# Reading a nanobody's interface with a protein-tyrosine-phosphatase

The starting design is a 118-residue nanobody that sits against helices and an adjoining loop of its target, a protein-tyrosine-phosphatase. The structures and binding effects described here may be plausible, but all are computed and none is measured.

Target sequence: MIKTILFVCTGNTCRSAMAEGIFKKMLKGRTKDYIKFNIISAGISALPGMSPTPEAISVMFEHGIDISQHHAQELQEELIKKADLILVMTNEHKEYIHKEFIFTQNKTFLLKKFTLNNKSESNQNNERNYEIIDPIGRKIEFYRIVAKELKKNLKNILDKILEENNK

Starting design: ELQLVESGGGLVQAGGSLTVSCAASGFTFSFYHMHWSRQAPGKERELVATIPIGGMMYYADTVKGRFTISRDNAKNTLYLQMNSLKPEDTAMYYCARFDKLSYTPEYWGQGTQVTVSG

Structure prediction before any mutation:
């Protein structure tokens, strides 16, 4: 039963904050049991208490999502232990978590690979195509691209989670 | 019983100003971040402004500099002052309470119609 989902990026002010918001909204629209889920995010190198970037807040507003009161938090062992599923943005994030928290190998996945048939896509293509590009320092249009990519993948992820929870 | 009652809408000329308000009851108003949203005919409801319990207000880019969200916690009332109104601002305006579980507004009222002519 997957109830606690943890999104991880570097700073917890862009990608993982947007992913948290998008997933929370999707979940509320899909099940009355959404209040039983714990959707959280953290950053490997977060400065605790930081707000999301203005661009992330603005793009989420366009999607009807308010992340403006989100505060960055550092990835800590307590969060990792609570999580049933950990979704990361890049291979560097995944390698960091596996190295620092070896017990997480069975629950930590690249966000863009979670819904693929297990390891069928990873053999030849350990490519950047399965990573979410860091939009920091770029114009708001890149944030829109990231948000659209997150939304597409998170819809499929939510479908998979709800299906697995019904078995 | 939770209620949000919007009022103050009406017909206004382009370039004009209007203030809409929202009376809240049935919950502790001062404990919640609040929103204004709007829905134009044939379009999806869009977030216009948010006012937190404390800290920075945020506005949609389309209204920034023209609209001001405010609240009076003693009167359980949320306000939206709209200046330099454009025909594109024509919409049903809704106040909403922030739901931290979904990061989305909760709508409990019928809205108030703002129509901008010219």
């Amino acid at each position: 039963m997957i109830k606690t989902i943890l999104f991880v990026c570097t700073g917890n002010t862009c990608r993982s904050a947007m992913a948290e918001g998008i997933f929370k909204k999707m979940l509320k629209g899909r099940t009355k049991d959404y209040i039983k889920f714990n959707i959280i995010s953290a950053g490997i190198s977060a400065l605790p208490g930081m707000s999301p970037t203005p661009e992330a807040i603005s793009v989420m507003f366009e999607h009807g999502i308010d992340i403006s009161q989100h505060h960055a938090q550092e990835l800590q062992e307590e969060l990792i232990k609570k999580a049933d599923l950990i979704l990361v943005m890049t291979n560097e994030h995944k390698e960091y978590i596996h190295k620092e928290f070896i017990f997480t190998q069975n629950k930590t996945f690249l966000l863009k690979k979670f819904t693929l048939n297990n390891k069928s896509e990873s053999n030849q293509n350990n490519e950047r195509n399965y990573e979410i590009i860091d939009p920091i320092g770029r114009k708001i249009e890149f944030y829109r691209i990231v948000a659209k990519e997150l939304k597409k993948n998170l819809k499929n992820i939510l479908d998979k989670i709800l299906e697995e929870n019904n078995k | 019983e939770l209620q949000l009652v919007e009022s103050g809408g009406g017909l206004v000329q382009a370039g004009g100003s209007l203030t809409v308000s929202c009376a809240a009851s049935g919950f502790t108003f001062s404990f919640y971040h609040m929103h204004w949203s709007r829905q134009a005919p044939g379009k999806e409801r869009e977030l216009v402004a948010t006012i937190p319990i404390g800290g920075m207000m945020y506005y949609a880019d389309t209204v920034k500099g023209r609209f001001t969200i405010s609240r009076d916690n003693a009167k359980n009332t949320l306000y939206l002052q709209m200046n330099s109104l454009k025909p594109e601002d024509t919409a049903m305006y809704y106040c909403a309470r922030f739901d931290k579980l979904s990061y989305t507004p909760e709508y409990w009222g019928q809205g108030t119609q703002v129509t901008v002519s010219g």

Residues are numbered sequentially along each chain, without an antibody numbering scheme.

The binder's third binding loop, CDR3, lies along the target's helices. Its Tyr103 hydrogen-bonds to target Glu20 and Lys24, rests against Gly21 and Ile67, and pairs backbone to backbone with Asp66. Nearby, binder Asp99 forms a salt bridge with target Lys28, and binder Leu101 meets target Tyr34 and Ile35.

Elsewhere, the binder's His35, Thr50 and Phe98 gather around target Asp66, its Leu47 and Tyr58 cover target Phe61, and its His33 and Pro52 touch target Gln69. Each trial modifies the working design, meaning the best one so far, and is compared with it.

## 1. Y103L

The replacement Y103L is predicted to weaken binding relative to the starting design. Leucine has neither the hydroxyl that bonds to target Glu20 and Lys24 nor the flat ring that lies over Gly21. Those losses may explain the result, but the variant cannot be placed reliably on the target, so its contacts are unknown.

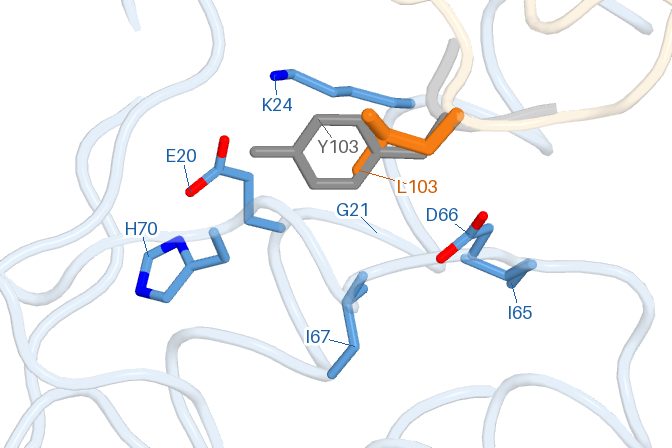
Y103L, with the old side chain in gray, the new one in orange, and target residues including Glu20, Gly21 and Lys24 in blue. These views use one predicted model apiece and draw its polar contacts as dashes; the discussion ignores those that don't recur across predictions.

## 2. Y103L/T104S

With Y103L/T104S, predicted affinity falls below that of the working design. Besides losing the tyrosine, the binder gives up a methyl group at Thr104, which rests on target Lys25. No dependable pose emerges, and the serine's own effect is unclear.

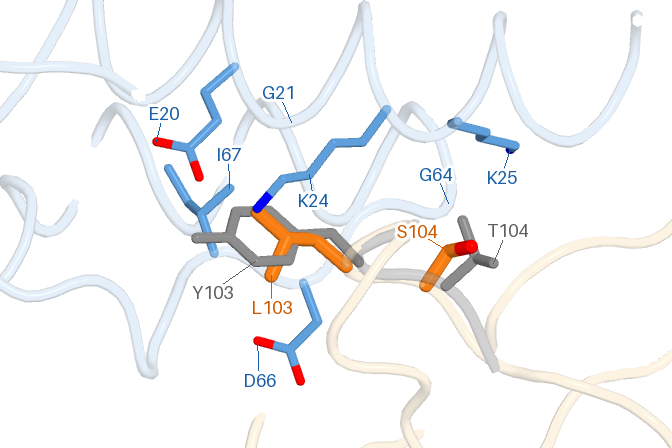
Y103L/T104S near target Glu20, Lys24, Lys25 and Asp66.

## 3. Y103G/T104S

The Y103G/T104S variant is expected to bind less strongly than the working design. Glycine removes the side chain that spans target Glu20, Lys24 and Ile67 and may loosen CDR3, while serine again offers less to target Lys25. This remains an inference, as the variant's placement is uncertain.

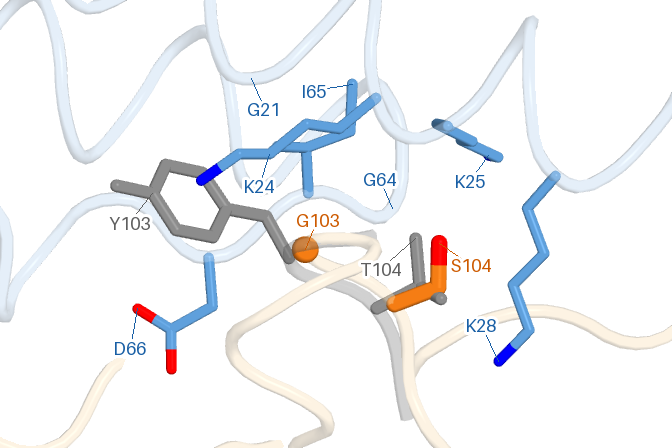
Y103G/T104S with target Gly21, Lys24, Lys25 and Asp66.

## 4. S102Y/T104Y

Carrying S102Y/T104Y, the binder is predicted to bind worse than the working design. Binder Ser102 makes a backbone hydrogen bond with target Lys25 and touches Lys28, while binder Thr104 leans on that same Lys25. Large rings may crowd this stretch of helix, though there is no trustworthy pose to check and neither replacement can be blamed alone.

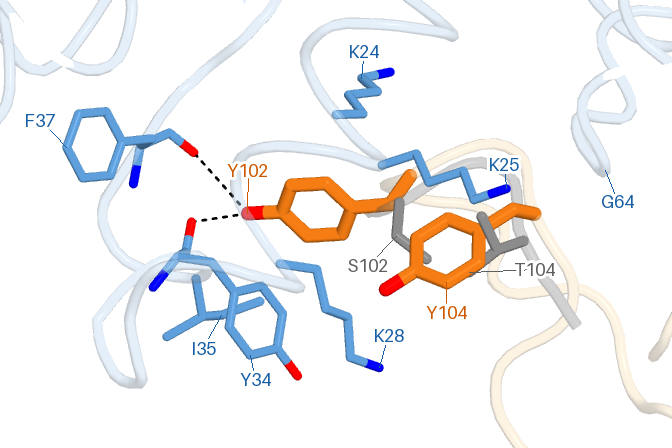
S102Y/T104Y beside target Lys24, Lys25, Lys28 and Tyr34.

## 5. Y103R

For Y103R, the prediction is weaker binding than the working design's. Arginine could in principle pair with target Glu20, but it gives up the ring's packing and brings positive charge toward target Lys24. The modelling settles on no clear arrangement, and the starting design stays in place.

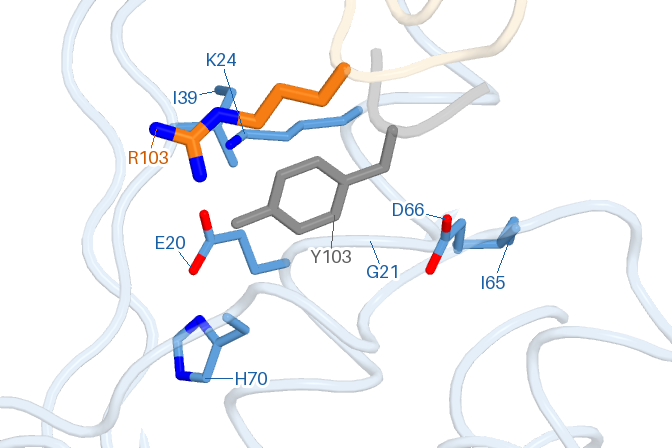
Y103R laid onto the earlier design's pose, near target Glu20, Lys24 and Asp66.

## 6. M56K

With M56K, predicted affinity improves over the working design. This CDR2 position only grazes target Gln69, whether it holds methionine or lysine, so the contacts do not explain the gain. A charged side chain may simply suit the edge of the interface better than a hydrophobic one. M56K is carried forward.

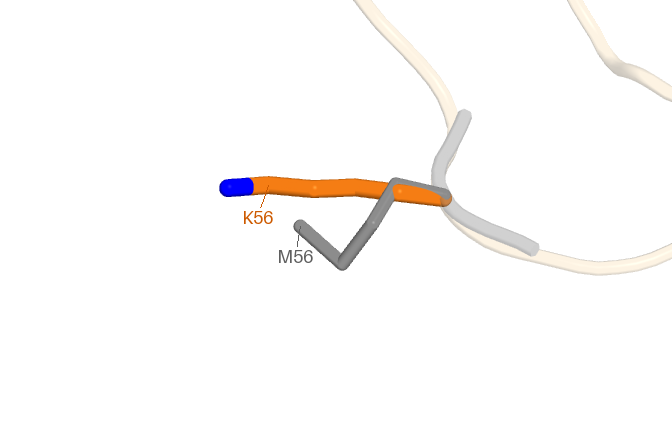
M56K, with no target residue close enough to be drawn.

## 7. F31N/H33A

The F31N/H33A variant is expected to bind far more strongly than the working design. Both replacements lie in CDR1. Position 31 has no lasting contact with the target before or after, while position 33 touches target Gln69 as either histidine or alanine.

The new contact appears in CDR3, where binder Phe98 now also reaches target Gln69. A smaller residue at 33 may make room for this, but the two replacements are not tested separately, so the credit belongs to the pair. Both join the working design.

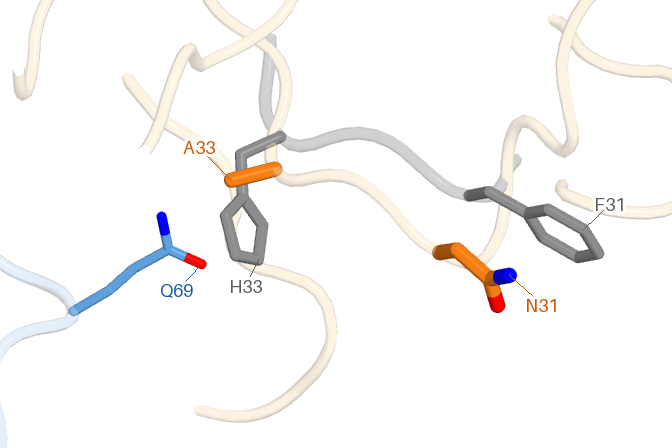
F31N/H33A with target Gln69.

## 8. Y103H

Carrying Y103H, the binder is predicted to bind far worse than the working design. Histidine keeps the packing against target Gly21 and Lys24 and the backbone pairing with Asp66. It even adds hydrogen bonds to Lys24 and the Asp66 backbone. However, it loses tyrosine's hydrogen bond to target Glu20 and its contact with Ile67, which suggests that the shorter ring's new bonds cannot make up for its reduced reach.

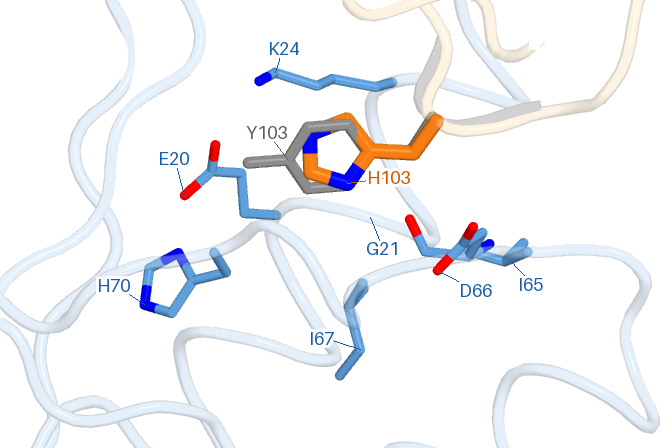
Y103H among target Glu20, Gly21, Lys24, Asp66 and Ile67.

## 9. Y103R/P105L

The pair Y103R/P105L greatly weakens predicted binding relative to the working design. Binder Pro105 only brushes target Gly64, but proline restricts the backbone and may help shape CDR3. Losing it could compound the loss of the tyrosine ring. With no reliable pose and no test of P105L alone, its share is unknown.

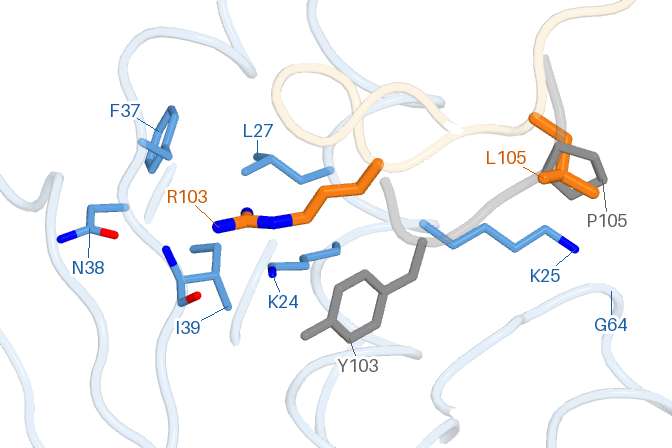
Y103R/P105L laid onto the earlier design's pose, with target Lys24, Lys25 and Gly64.

## 10. P52Q

With P52Q, computed affinity rises above that of the working design. By this stage, Pro52 in the binder's CDR2 hardly reaches target Gln69. Glutamine packs against that residue and hydrogen-bonds to both the side chain and the backbone of target Ser68. Its length and amide tip appear to suit this polar loop, to which proline's side chain can offer no hydrogen bond. P52Q is kept.

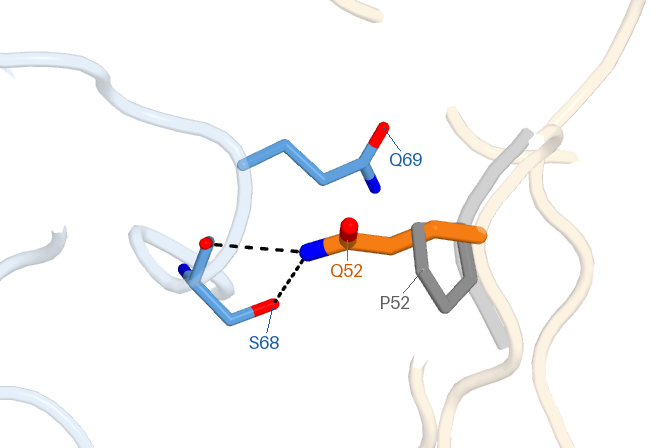
P52Q beside target Ser68 and Gln69.

## 11. T50I

The T50I variant is expected to bind far less strongly than the working design. Isoleucine preserves this CDR2 position's packing against target Phe61 and Asp66, but the hydrogen bond to Asp66 disappears with threonine's hydroxyl. The likely cost is a charged carboxylate left facing hydrocarbon where it had a polar partner.

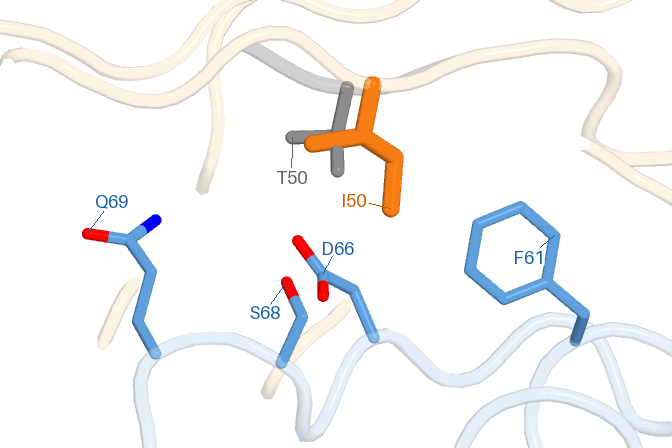
T50I with target Phe61, Asp66, Ser68 and Gln69.

## 12. F98M

Carrying F98M, the binder is modelled as binding much worse than the working design. Phe98 in CDR3 lies against target Asp66 and Gln69, whereas methionine only skims Asp66. Both side chains are hydrophobic, so the ring's broad, rigid shape is probably what matters.

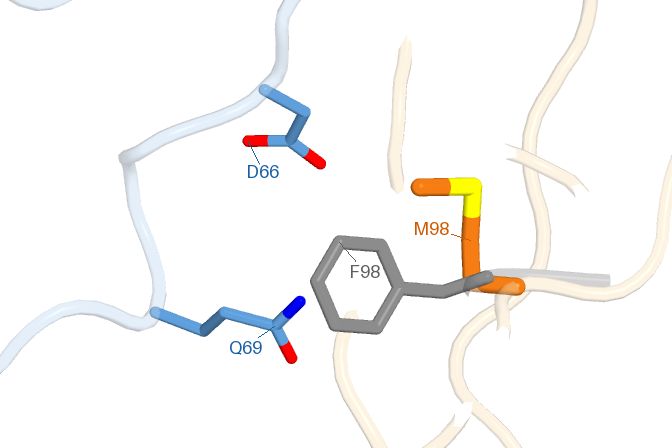
F98M next to target Asp66 and Gln69.

## 13. Y103R

Tried on the current working design, Y103R is predicted to weaken binding sharply. This time its contacts can be read: arginine retains the backbone bond with target Asp66 and forms a salt bridge with Glu20. It also sits close to the like charge of target Lys24 and loses tyrosine's packing across the site. The salt bridge apparently does not repay those costs.

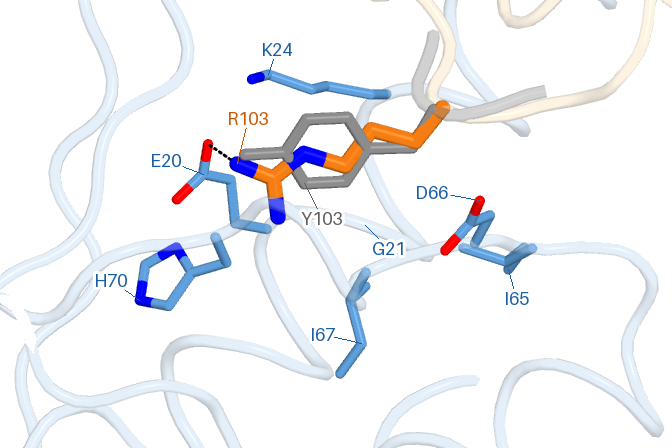
Y103R among target Glu20, Gly21, Lys24 and Asp66.

## 14. Y58T/Y103R

With Y58T/Y103R, predicted affinity drops far below that of the working design. Tyr58 in the binder's CDR2 covers target Ile57, Phe61 and Ser68, a patch that threonine is probably too small to span. The variant has no convincing pose, however, and Y103R alone already causes a large drop, so the effect of Y58T remains open.

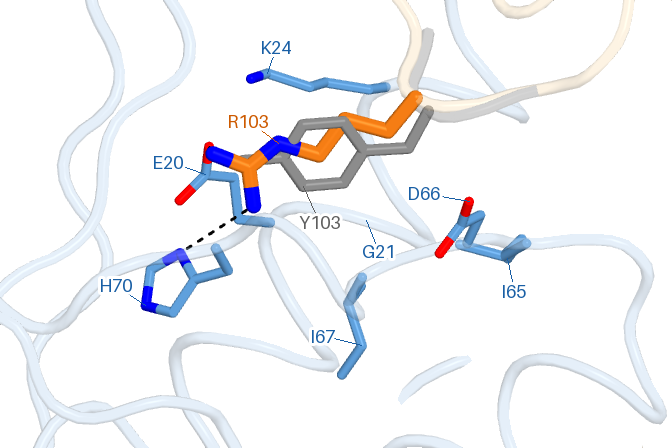
The Y103R replacement in this variant, with target Glu20, Lys24, Asp66 and Ile67.

## 15. S102V

The S102V variant is expected to bind much less strongly than the working design. Valine keeps serine's contact with target Lys28 and adds one with Tyr34. Meanwhile, binder Leu101 loses its own contact with Tyr34, and Asp61 in the binder's framework loses its hydrogen bond to target Ser58. The branched side chain may displace its neighbor and shift the binder enough to disturb another part of the interface.

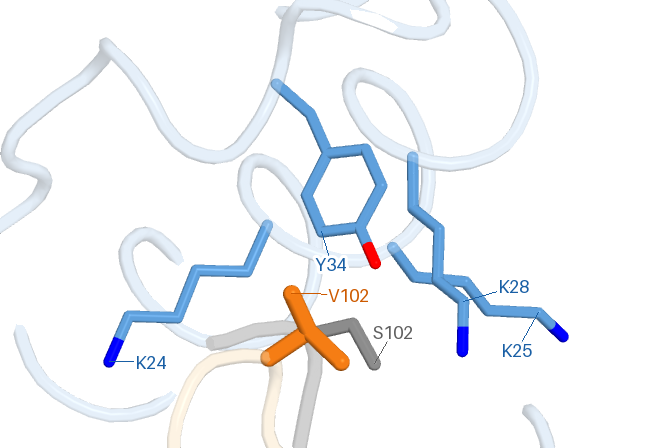
S102V near target Lys24, Lys25, Lys28 and Tyr34.

## 16. Y103N

Carrying Y103N, the binder is predicted to bind worse than the working design. Only the backbone hydrogen bond with target Asp66 survives at this position. Asparagine is polar, but it seems too short to reach target Glu20 or fill the space beside Gly21, Lys24 and Ile67.

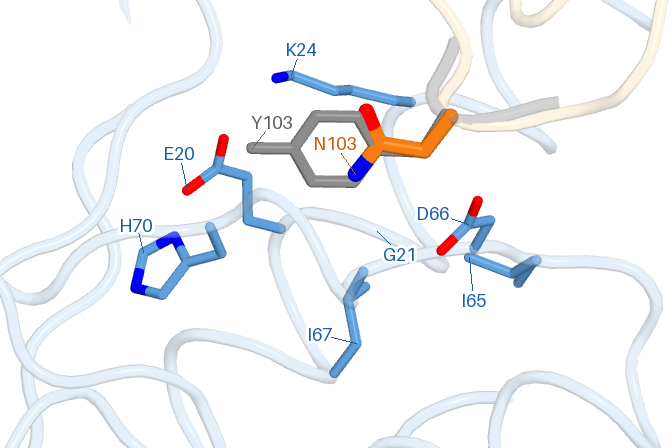
Y103N with target Glu20, Gly21, Lys24, Asp66 and Ile67.

## 17. Y103G

For Y103G, computed binding is weaker than the working design's. Glycine likewise keeps the backbone bond with target Asp66 and loses the side-chain contacts. The penalty is smaller than arginine's on the same design, which suggests that a poorly matched side chain can cost more here than an empty space.

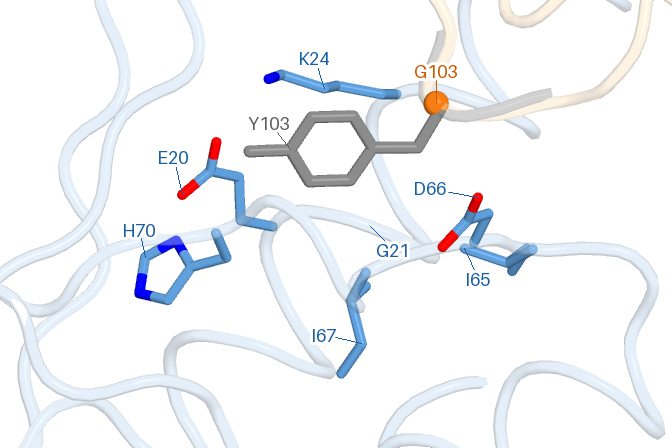
Y103G beside target Glu20, Gly21, Lys24, Asp66 and Ile67.

## The best design of the series

The top-ranked design carries F31N/H33A/P52Q/M56K. It is predicted to bind far better than the starting design, with moderate confidence in the modelled interface.

Final design: ELQLVESGGGLVQAGGSLTVSCAASGFTFSNYAMHWSRQAPGKERELVATIQIGGKMYYADTVKGRFTISRDNAKNTLYLQMNSLKPEDTAMYYCARFDKLSYTPEYWGQGTQVTVSG

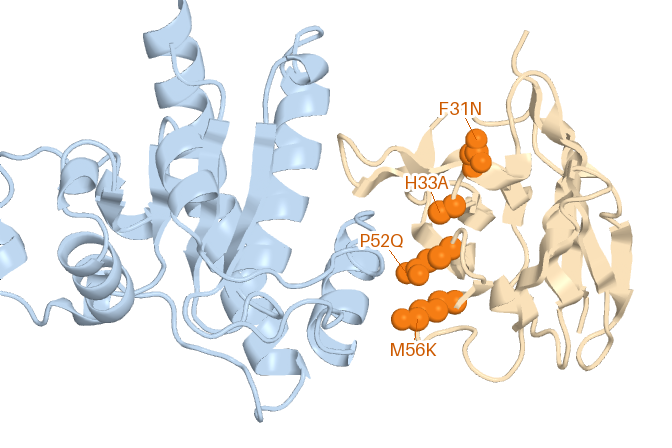
The whole final complex, with the target in pale blue, the binder in pale orange, and side chains that differ from the start as orange spheres.

## What this target wants from a binder

The predictions favor tyrosine at binder position 103, where it packs against target Gly21, Lys24 and Ile67 and hydrogen-bonds to Glu20. Leucine, histidine, arginine, asparagine and glycine all fall short. Next door, they favor a small serine at 102, in a CDR3 that also presents Asp99 to target Lys28 and Leu101 to target Tyr34 and Ile35.

Along the target's loop, they favor a hydroxyl at binder position 50 for Asp66, an amide at 52 for Ser68, and an aromatic ring at 98 against Asp66 and Gln69. Binder His35 also bonds to target Asp66, and binder Leu47 and Tyr58 cover target Phe61, though none of these is tested alone. Lysine at binder position 56 is preferred for unclear reasons, and Asn31 and Ala33 are favored as a pair.

The predictions argue against trading the rings at 98 and 103 for flexible chains, putting hydrocarbon in place of the hydroxyl at 50, or adding bulk at 102. On this surface, a new hydrogen bond or salt bridge has to be weighed against the packing given up to make it.